The surface in question belonged to a DUF2187 domain-containing protein from Secundilactobacillus. The patch covered by the binder, a nanobody, was mostly strands and loops with a little helix, and it mixed hydrophobic side chains with polar and charged ones.

Target sequence: MGEMSEIGAGRLVRCQHAQMRKSFIGRVHRVFGNRLVVEVMNFHFHDRRVVEQNQYKMVVEANDAKAMPIISCQQRKG

Starting nanobody: EVQLVESGGGLVQAGGSLRLSCVASGIDVGTAVLAWYRQPPGNERDWVATILRGSTYYADSVKGRFTVSRDNAKNTLYLQMNSLEPEDTATYYCWDYLNEIWGQGTLVTVSS

Folding the sequences together gives this model.
């Protein structure tokens, strides 16, 4: 079961990035080659400065991202 | 250290209401991606609801009856459960996606 084969736009991924002290949760905006442009959704507070400096968007290598467990498909705006 | 502690479970009659709490430490409930799951006796853990920044998402089986909210001052996630049915009987867990941490769970029993 290959985690990279399940990564596409809109997918939630657990990411690592050299500028970040801890892993973070991203939503894939665009896939480009072996890289992902992700929106930072949730992150450890020690990484706040980096996340804010990058305006909540990071480019991560595909090998540094893992698809998160499938969430049931029901959605409702609050 | 990240911890999640659920409470508020108990025995309630069908048609009743109950509010569950998940008190967090080591994370900021206001910005975390958090979920409620439940595990009926003898069954797998099922997704109930997720809060993702300003949006909430619900399983079809609870939509319209359950509401997720949070109190940032108390660093607490809530699950308001209304119009309870016997099939809502389960141990309810909160889940922190970032740290992959479950709480210990709180048992809800709905009697007919």
């Amino acid at each position: 079961m290959g985690e990279m084969s399940e990564i596409g736009a809109g997918r939630l991924v657990r990411c690592q990035h050299a500028q970040m002290r801890k892993s973070f949760i991203g939503r894939v905006h665009r896939v480009f080659g072996n890289r992902l442009v992700v929106e930072v959704m949730n992150f450890h507070f020690h990484d706040r400065r980096v996340v804010e400096q990058n305006q909540y968007k990071m480019v991560v290598e595909a090998n540094d991202a893992k698809a998160m467990p499938i969430i049931s498909c029901q959605q409702r705006k609050g | 250290e990240v911890q999640l502690v659920e409470s508020g479970g108990g025995l309630v009659q069908a048609g009743g209401s109950l509010r569950l709490s998940c008190v967090a430490s080591g994370i900021d409930v206001g910005t975390a991606v958090l979920a409620w799951y439940r595990q009926p006796p003898g069954n797998e853990r099922d997704w109930v609801a997720t809060i993702l920044r300003g949006s909430t998402y619900y399983a079809d089986s609870v939509k319209g009856r359950f509401t997720v909210s949070r109190d940032n001052a108390k660093n607490t996630l809530y699950l308001q459960m209304n119009s309870l049915e016997p099939e809502d009987t389960a141990t309810y867990y909160c889940w922190d996606y970032l740290n992959e941490i479950w709480g210990q769970g709180t048992l809800v029993t709905v009697s007919s």

All structures, and every shift toward stronger or weaker binding, came from computation and were never checked by experiment. Residues are numbered sequentially along each chain, without an antibody numbering scheme. A script picked the mutations, and each step was compared with the best design up to that point, called the reference. Mutations always refer to the nanobody.

Step 1 combined V33→S in CDR1 with Y58→W in CDR2. The starting design could not be placed reliably on the target, so neither old residue had known contacts. The pair came out behind in the prediction, and the placement stayed uncertain. A small hydrophobic side chain had become polar and an aromatic one had grown, but their effects could not be separated.

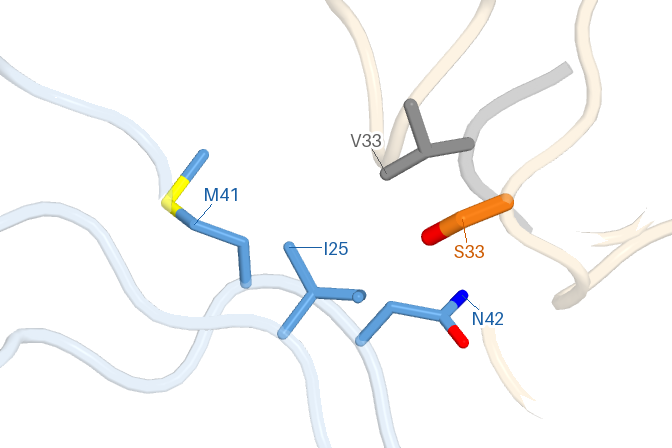
V33→S with target I25, M41 and N42; in the close-ups the old side chain is gray, the new one orange and the target's residues blue. The close-ups each come from a single predicted structure, whose polar contacts are dashed; only those that persist from model to model count as bonds in the text.

Step 2 tried T56→Y in CDR2, where the threonine likewise had no assignable partner. The design ranked about level with the reference and was not kept. The much larger ring brought no settled binding mode, and there was no sign that it helped or hurt.

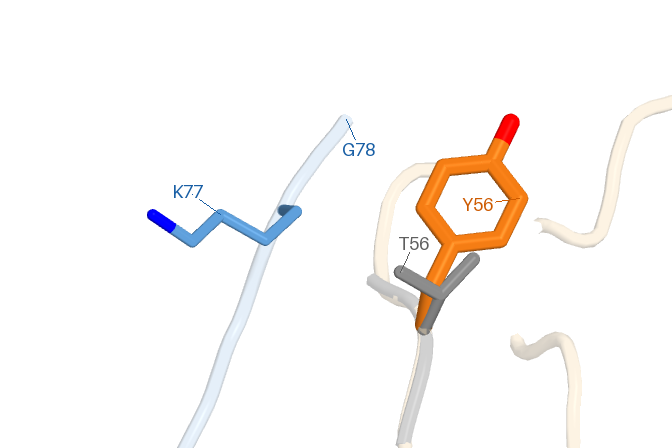
T56→Y with target K77 and G78, the old binder overlaid on the new pose.

In step 3, V33→Q was paired with R53→K in CDR2, again with no dependable contacts for the old residues. This was computed to be unfavorable, and the complex remained undefined. It was the second loss involving a polar residue at position 33, although the lysine could equally have been responsible.

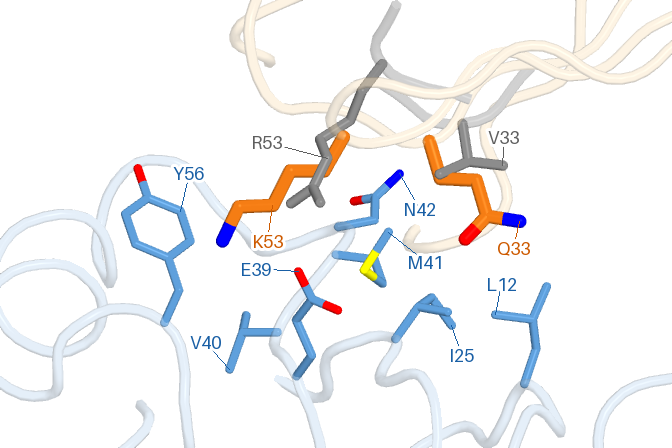
V33→Q and R53→K with target residues including L12, I25, E39, M41 and N42.

Step 4 made a single mutation in CDR3, L98→S, at a leucine whose partners were still unknown. The variant ranked lower. It had no reliable placement either, but because the mutation stood alone, it suggested that the leucine's hydrophobic bulk contributed something that serine could not.

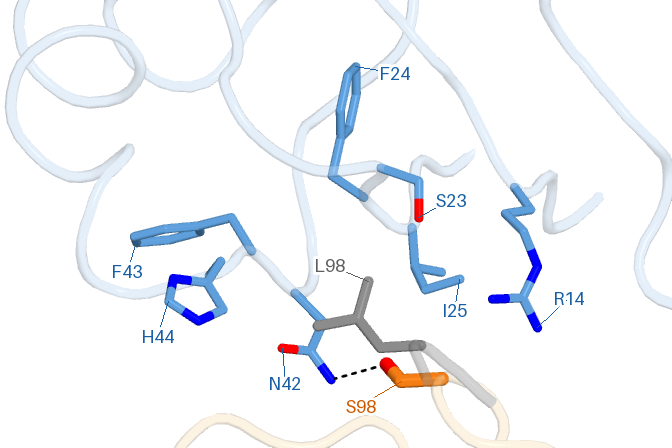
L98→S with target residues including F24, I25, N42, F43 and H44.

Step 5 brought A32→L in CDR1 together with R53→G, neither at a position with established contacts. The prediction put this design behind the reference. One site had gained bulk while the other had lost its side chain and charge, and with the docking still unresolved, the cause stayed open.

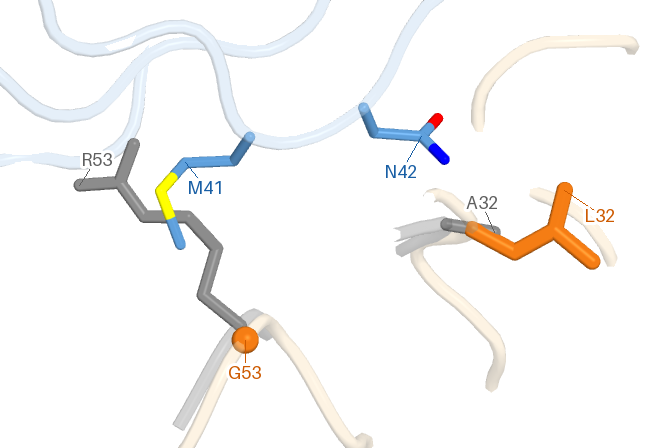
R53→G and A32→L with target M41 and N42, the old binder overlaid on the new pose.

For step 6, A32→K was joined by Y97→F in CDR3; what the alanine and tyrosine touched was not known. The combination ranked lower and produced no trustworthy complex. Either the long charged side chain or the missing hydroxyl might have mattered. The starting sequence remained the reference.

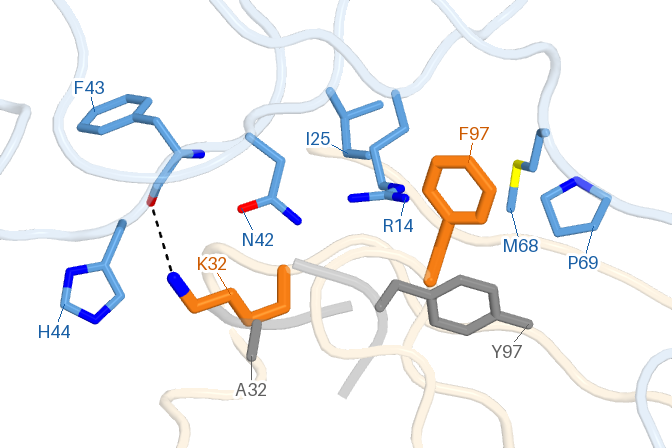
Y97→F and A32→K with target residues including R14, I25, N42 and M68.

Step 7 shortened a CDR2 side chain with L52→V. The leucine had no defined contacts. This mutation came out ahead in the prediction and became the reference. The nanobody now had a credible position on the target, with V52 resting against target L12 and M41, both on strands. Valine kept the hydrophobic character in a shorter, β-branched form, which may have let the loop sit closer to these residues. With no reliable earlier structure to compare, that remained an inference.

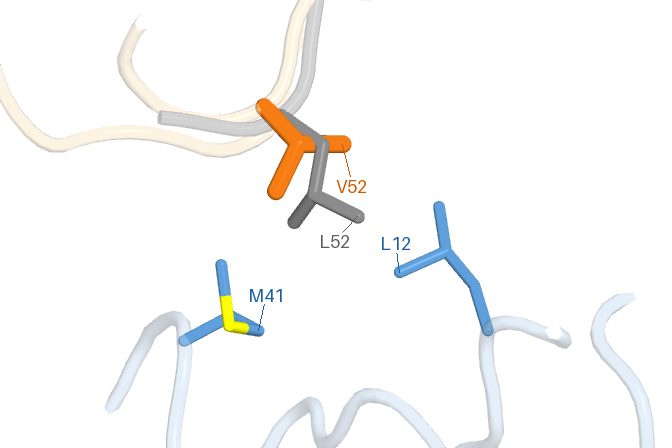
L52→V with target L12 and M41, the old binder overlaid on the new pose.

Step 8 applied R53→I and L98→S to this new background. R53 had formed a salt bridge with target E39, hydrogen-bonded to the backbone of V40 and leaned on M41. L98 had nestled among target F24, N42, F43 and H44, with a backbone hydrogen bond to R14. The double mutant ranked far lower, and the defined binding mode was lost. Isoleucine could not supply arginine's polar interactions, and serine was too small to cover the aromatic patch. Both were plausible causes, and L98→S had already fared poorly alone.

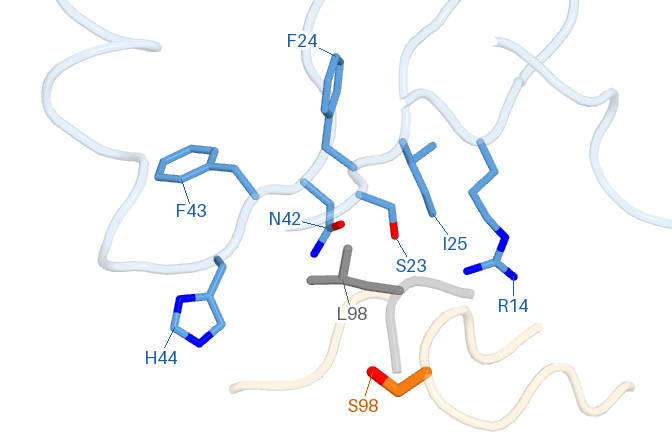
L98→S with target residues including R14, F24, N42, F43 and H44.

Step 9 changed only the leucine that lay against target F24, N42, F43 and H44, this time as L98→M. The substitution was computed to be strongly unfavorable, leaving no dependable placement. Methionine is hydrophobic and about the same size, so greasiness alone was evidently not enough. The site probably suited leucine's branched shape better than a longer, more flexible chain.

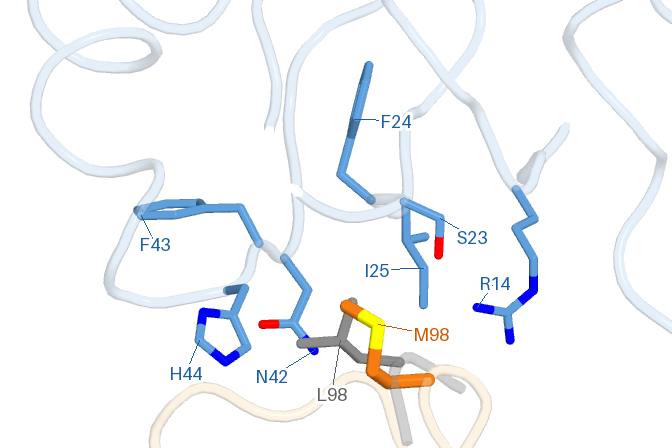
L98→M with target residues including F24, I25, F43 and H44.

In step 10 the mutations were R53→K, at the partner of target E39, V40 and M41, and L98→Y, at the residue beside target F24, F43 and H44. The design came out behind in the prediction and could not be positioned with confidence. Lysine retained the charge but lacked arginine's flat hydrogen-bonding group, while tyrosine put a rigid ring where a compact branch had been. Neither could be blamed individually.

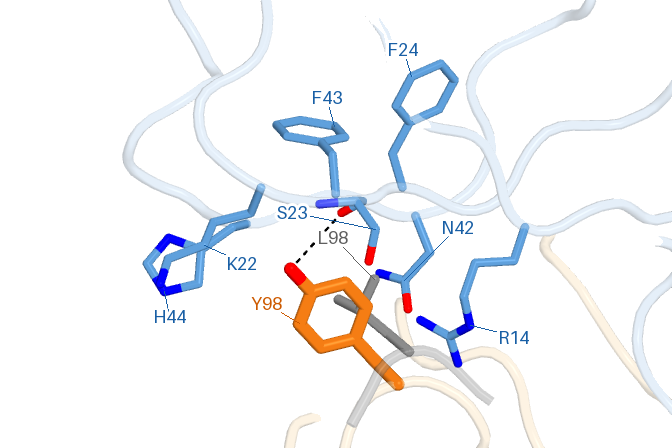
L98→Y with target residues including S23, F24, F43 and H44.

Step 11 paired A32→S with N99→H in CDR3. The alanine had only grazed target N42, and the asparagine had only grazed target H44. The pair ranked higher, and both mutations were carried forward. S32 remained in marginal contact with N42, whereas H99 now lay against H44, and the nanobody's T31 gained a backbone hydrogen bond to N42. The histidine ring plausibly offered a broader face to the target's own histidine, but the serine may have contributed by adjusting CDR1.

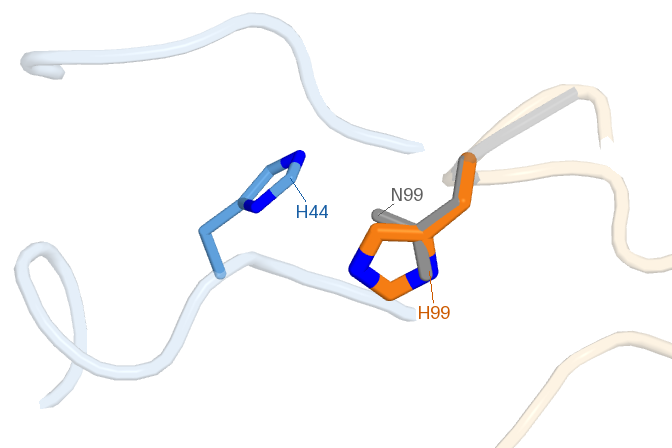
N99→H with target H44, the old binder overlaid on the new pose.

Step 12 introduced two glutamates, R53→E and Y97→E. R53 had been paired with target E39 and in contact with M41. Y97 had covered target I25 and M68 while its backbone hydrogen-bonded to R14. The prediction placed the result far behind the reference, with no settled complex. In the reference geometry, E53 would have faced another negative charge and E97 would have put a carboxylate against hydrophobic side chains. Either mismatch could have accounted for the loss.

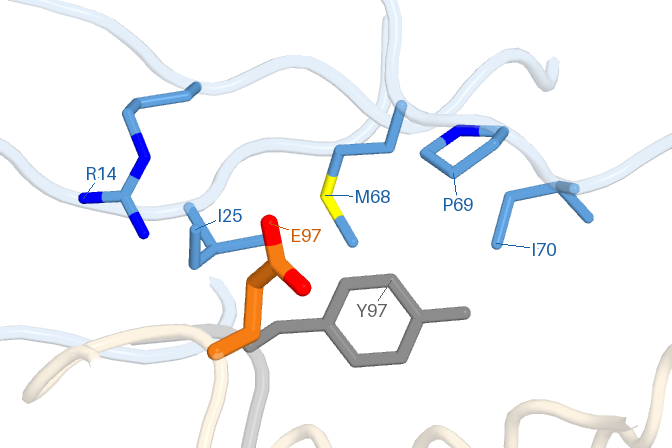
Y97→E with target residues including R14, I25 and M68.

Step 13 enlarged two hydrophobic residues, through V33→I and L98→F. V33 had sat against target I25, M41 and N42, with a backbone hydrogen bond to N42. L98 had touched target F24, I25, N42, F43 and H44 and made its backbone bond to R14. Together the mutations were computed to be highly unfavorable, and the docking became uncertain again. Both old residues shared I25 and N42, so this region may have had little spare room, though the step did not show which enlargement mattered.

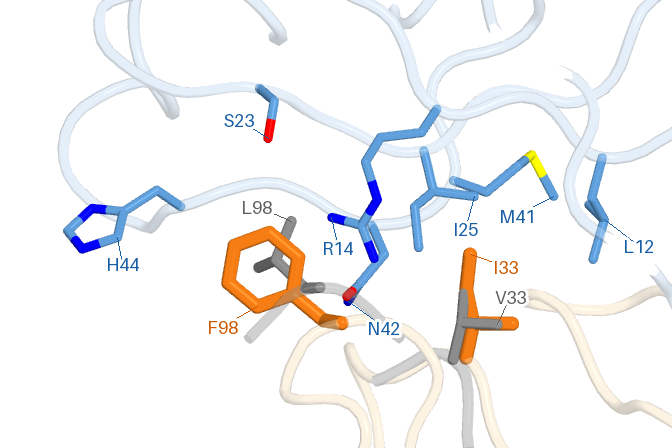
L98→F and V33→I with target residues including I25, M41, N42 and H44.

Step 14 tested S32→R alone, at a serine that merely brushed target N42. It ranked much lower. The arginine did make fuller contact with N42, but the nanobody shifted, T31 lost its backbone hydrogen bond to N42, and the nanobody's E100 came away from target R14. The large side chain seemed to have been accommodated at the expense of other interactions. That agreed with the earlier losses involving leucine and lysine here, although those had companion mutations.

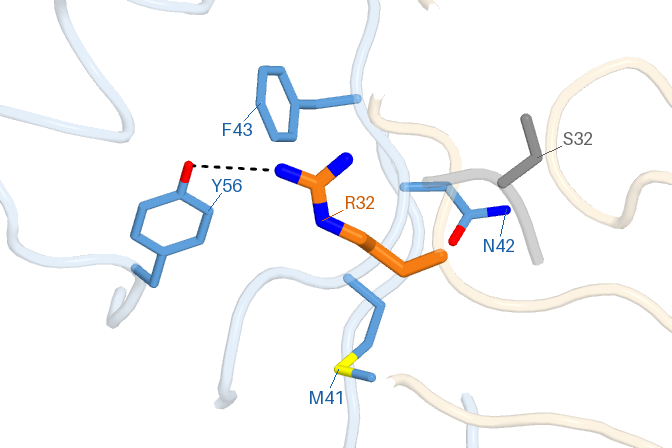
S32→R with target M41, N42, F43 and Y56.

Step 15 combined D28→Y in CDR1 with Y57→N in CDR2. The aspartate had made no consistent contact, while the tyrosine had hydrogen-bonded to target R27. This design came out far ahead in the prediction and replaced the reference. Y28 lay against target F43 and the helix residue R48, and N57 only skimmed target I71.

The nanobody also moved. Its T31 now hydrogen-bonded to the backbone of target M41 and touched target Y56, and its V33 reached target L12. In exchange, it gave up the T31 backbone bond to N42, the packing of V33 against N42 and that of V52 against M41. An aromatic ring suits a phenylalanine and an arginine as neighbors, so Y28 offered a likely explanation. Shrinking residue 57 might also have allowed the shift, and neither mutation was tried alone.

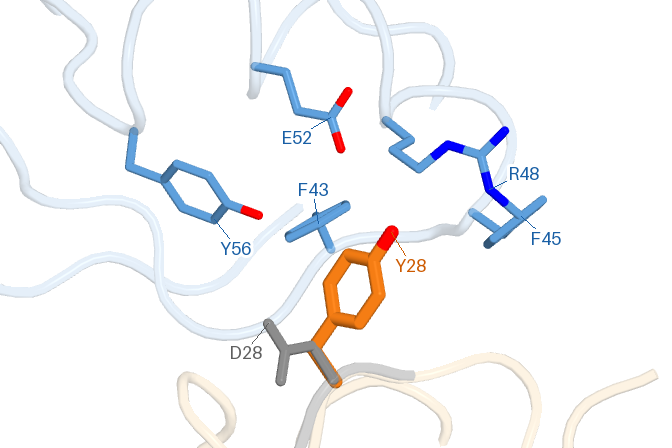
D28→Y with target residues including F43, F45 and R48, the old binder overlaid on the new pose.

Step 16 made S32→T and Y97→H. The serine had lightly touched target M41 and N42, and the tyrosine had rested on target M68, with its backbone bonded to R14. The variant ranked far lower and lacked a reliable placement. Threonine's extra methyl may have crowded CDR1, or the smaller, more polar histidine may have been a poor partner for methionine.

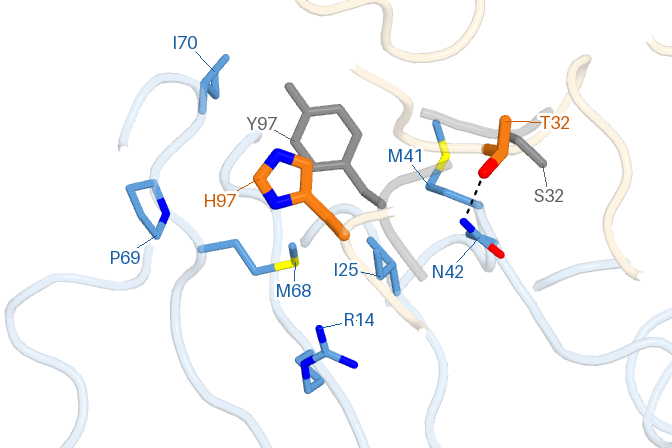
Y97→H and S32→T with target residues including R14, M41, N42 and M68.

The best design overall was therefore the one from step 15, carrying D28→Y, A32→S, L52→V, Y57→N and N99→H. It ranked far higher than the start and had a confidently predicted interface.

Final nanobody: EVQLVESGGGLVQAGGSLRLSCVASGIYVGTSVLAWYRQPPGNERDWVATIVRGSTNYADSVKGRFTVSRDNAKNTLYLQMNSLEPEDTATYYCWDYLHEIWGQGTLVTVSS

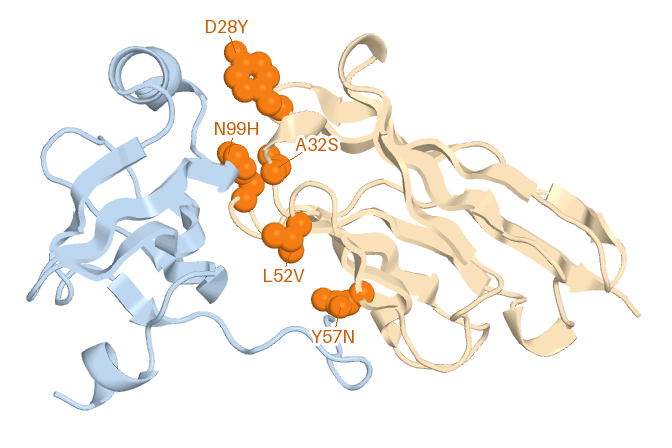
The whole final complex, with the target pale blue, the binder pale orange and the side chains that differ from the start as orange spheres.

Taken together, the predictions favored compact hydrophobic residues at the center of the interface: leucine at 98 against target F24, I25 and N42 through H44, valine at 33 against L12 and M41 with a backbone bond to N42, and valine at 52 against L12. Around them, the best design used rings, with Y28 on target F43 and R48, Y97 on M68 and H99 on H44, to which it also hydrogen-bonded. Polar support came from T31 to the backbone of target M41, D96 to N42, and both the Y97 backbone and an E100 salt bridge to R14.

The target's C-terminal stretch was covered by nanobody residues that were never varied. T50 met target I71, W47 met S72 and C73, Y37 and W102 met K77, and D46 formed a salt bridge with R76.

The predictions argued most clearly against replacing L98, even with methionine, and against a bulky residue at 32, where alanine and serine were tolerated. Every design that replaced V33, R53 or Y97 also ranked lower, but always with a second mutation present. The case for R53 was further qualified because, in the final model, it lay against target M41 and the like-charged R27, without its earlier salt bridge to E39. Overall, the computed preference was for a closely fitted center with little added bulk, and for aromatic contacts around the target's F43–H44 loop.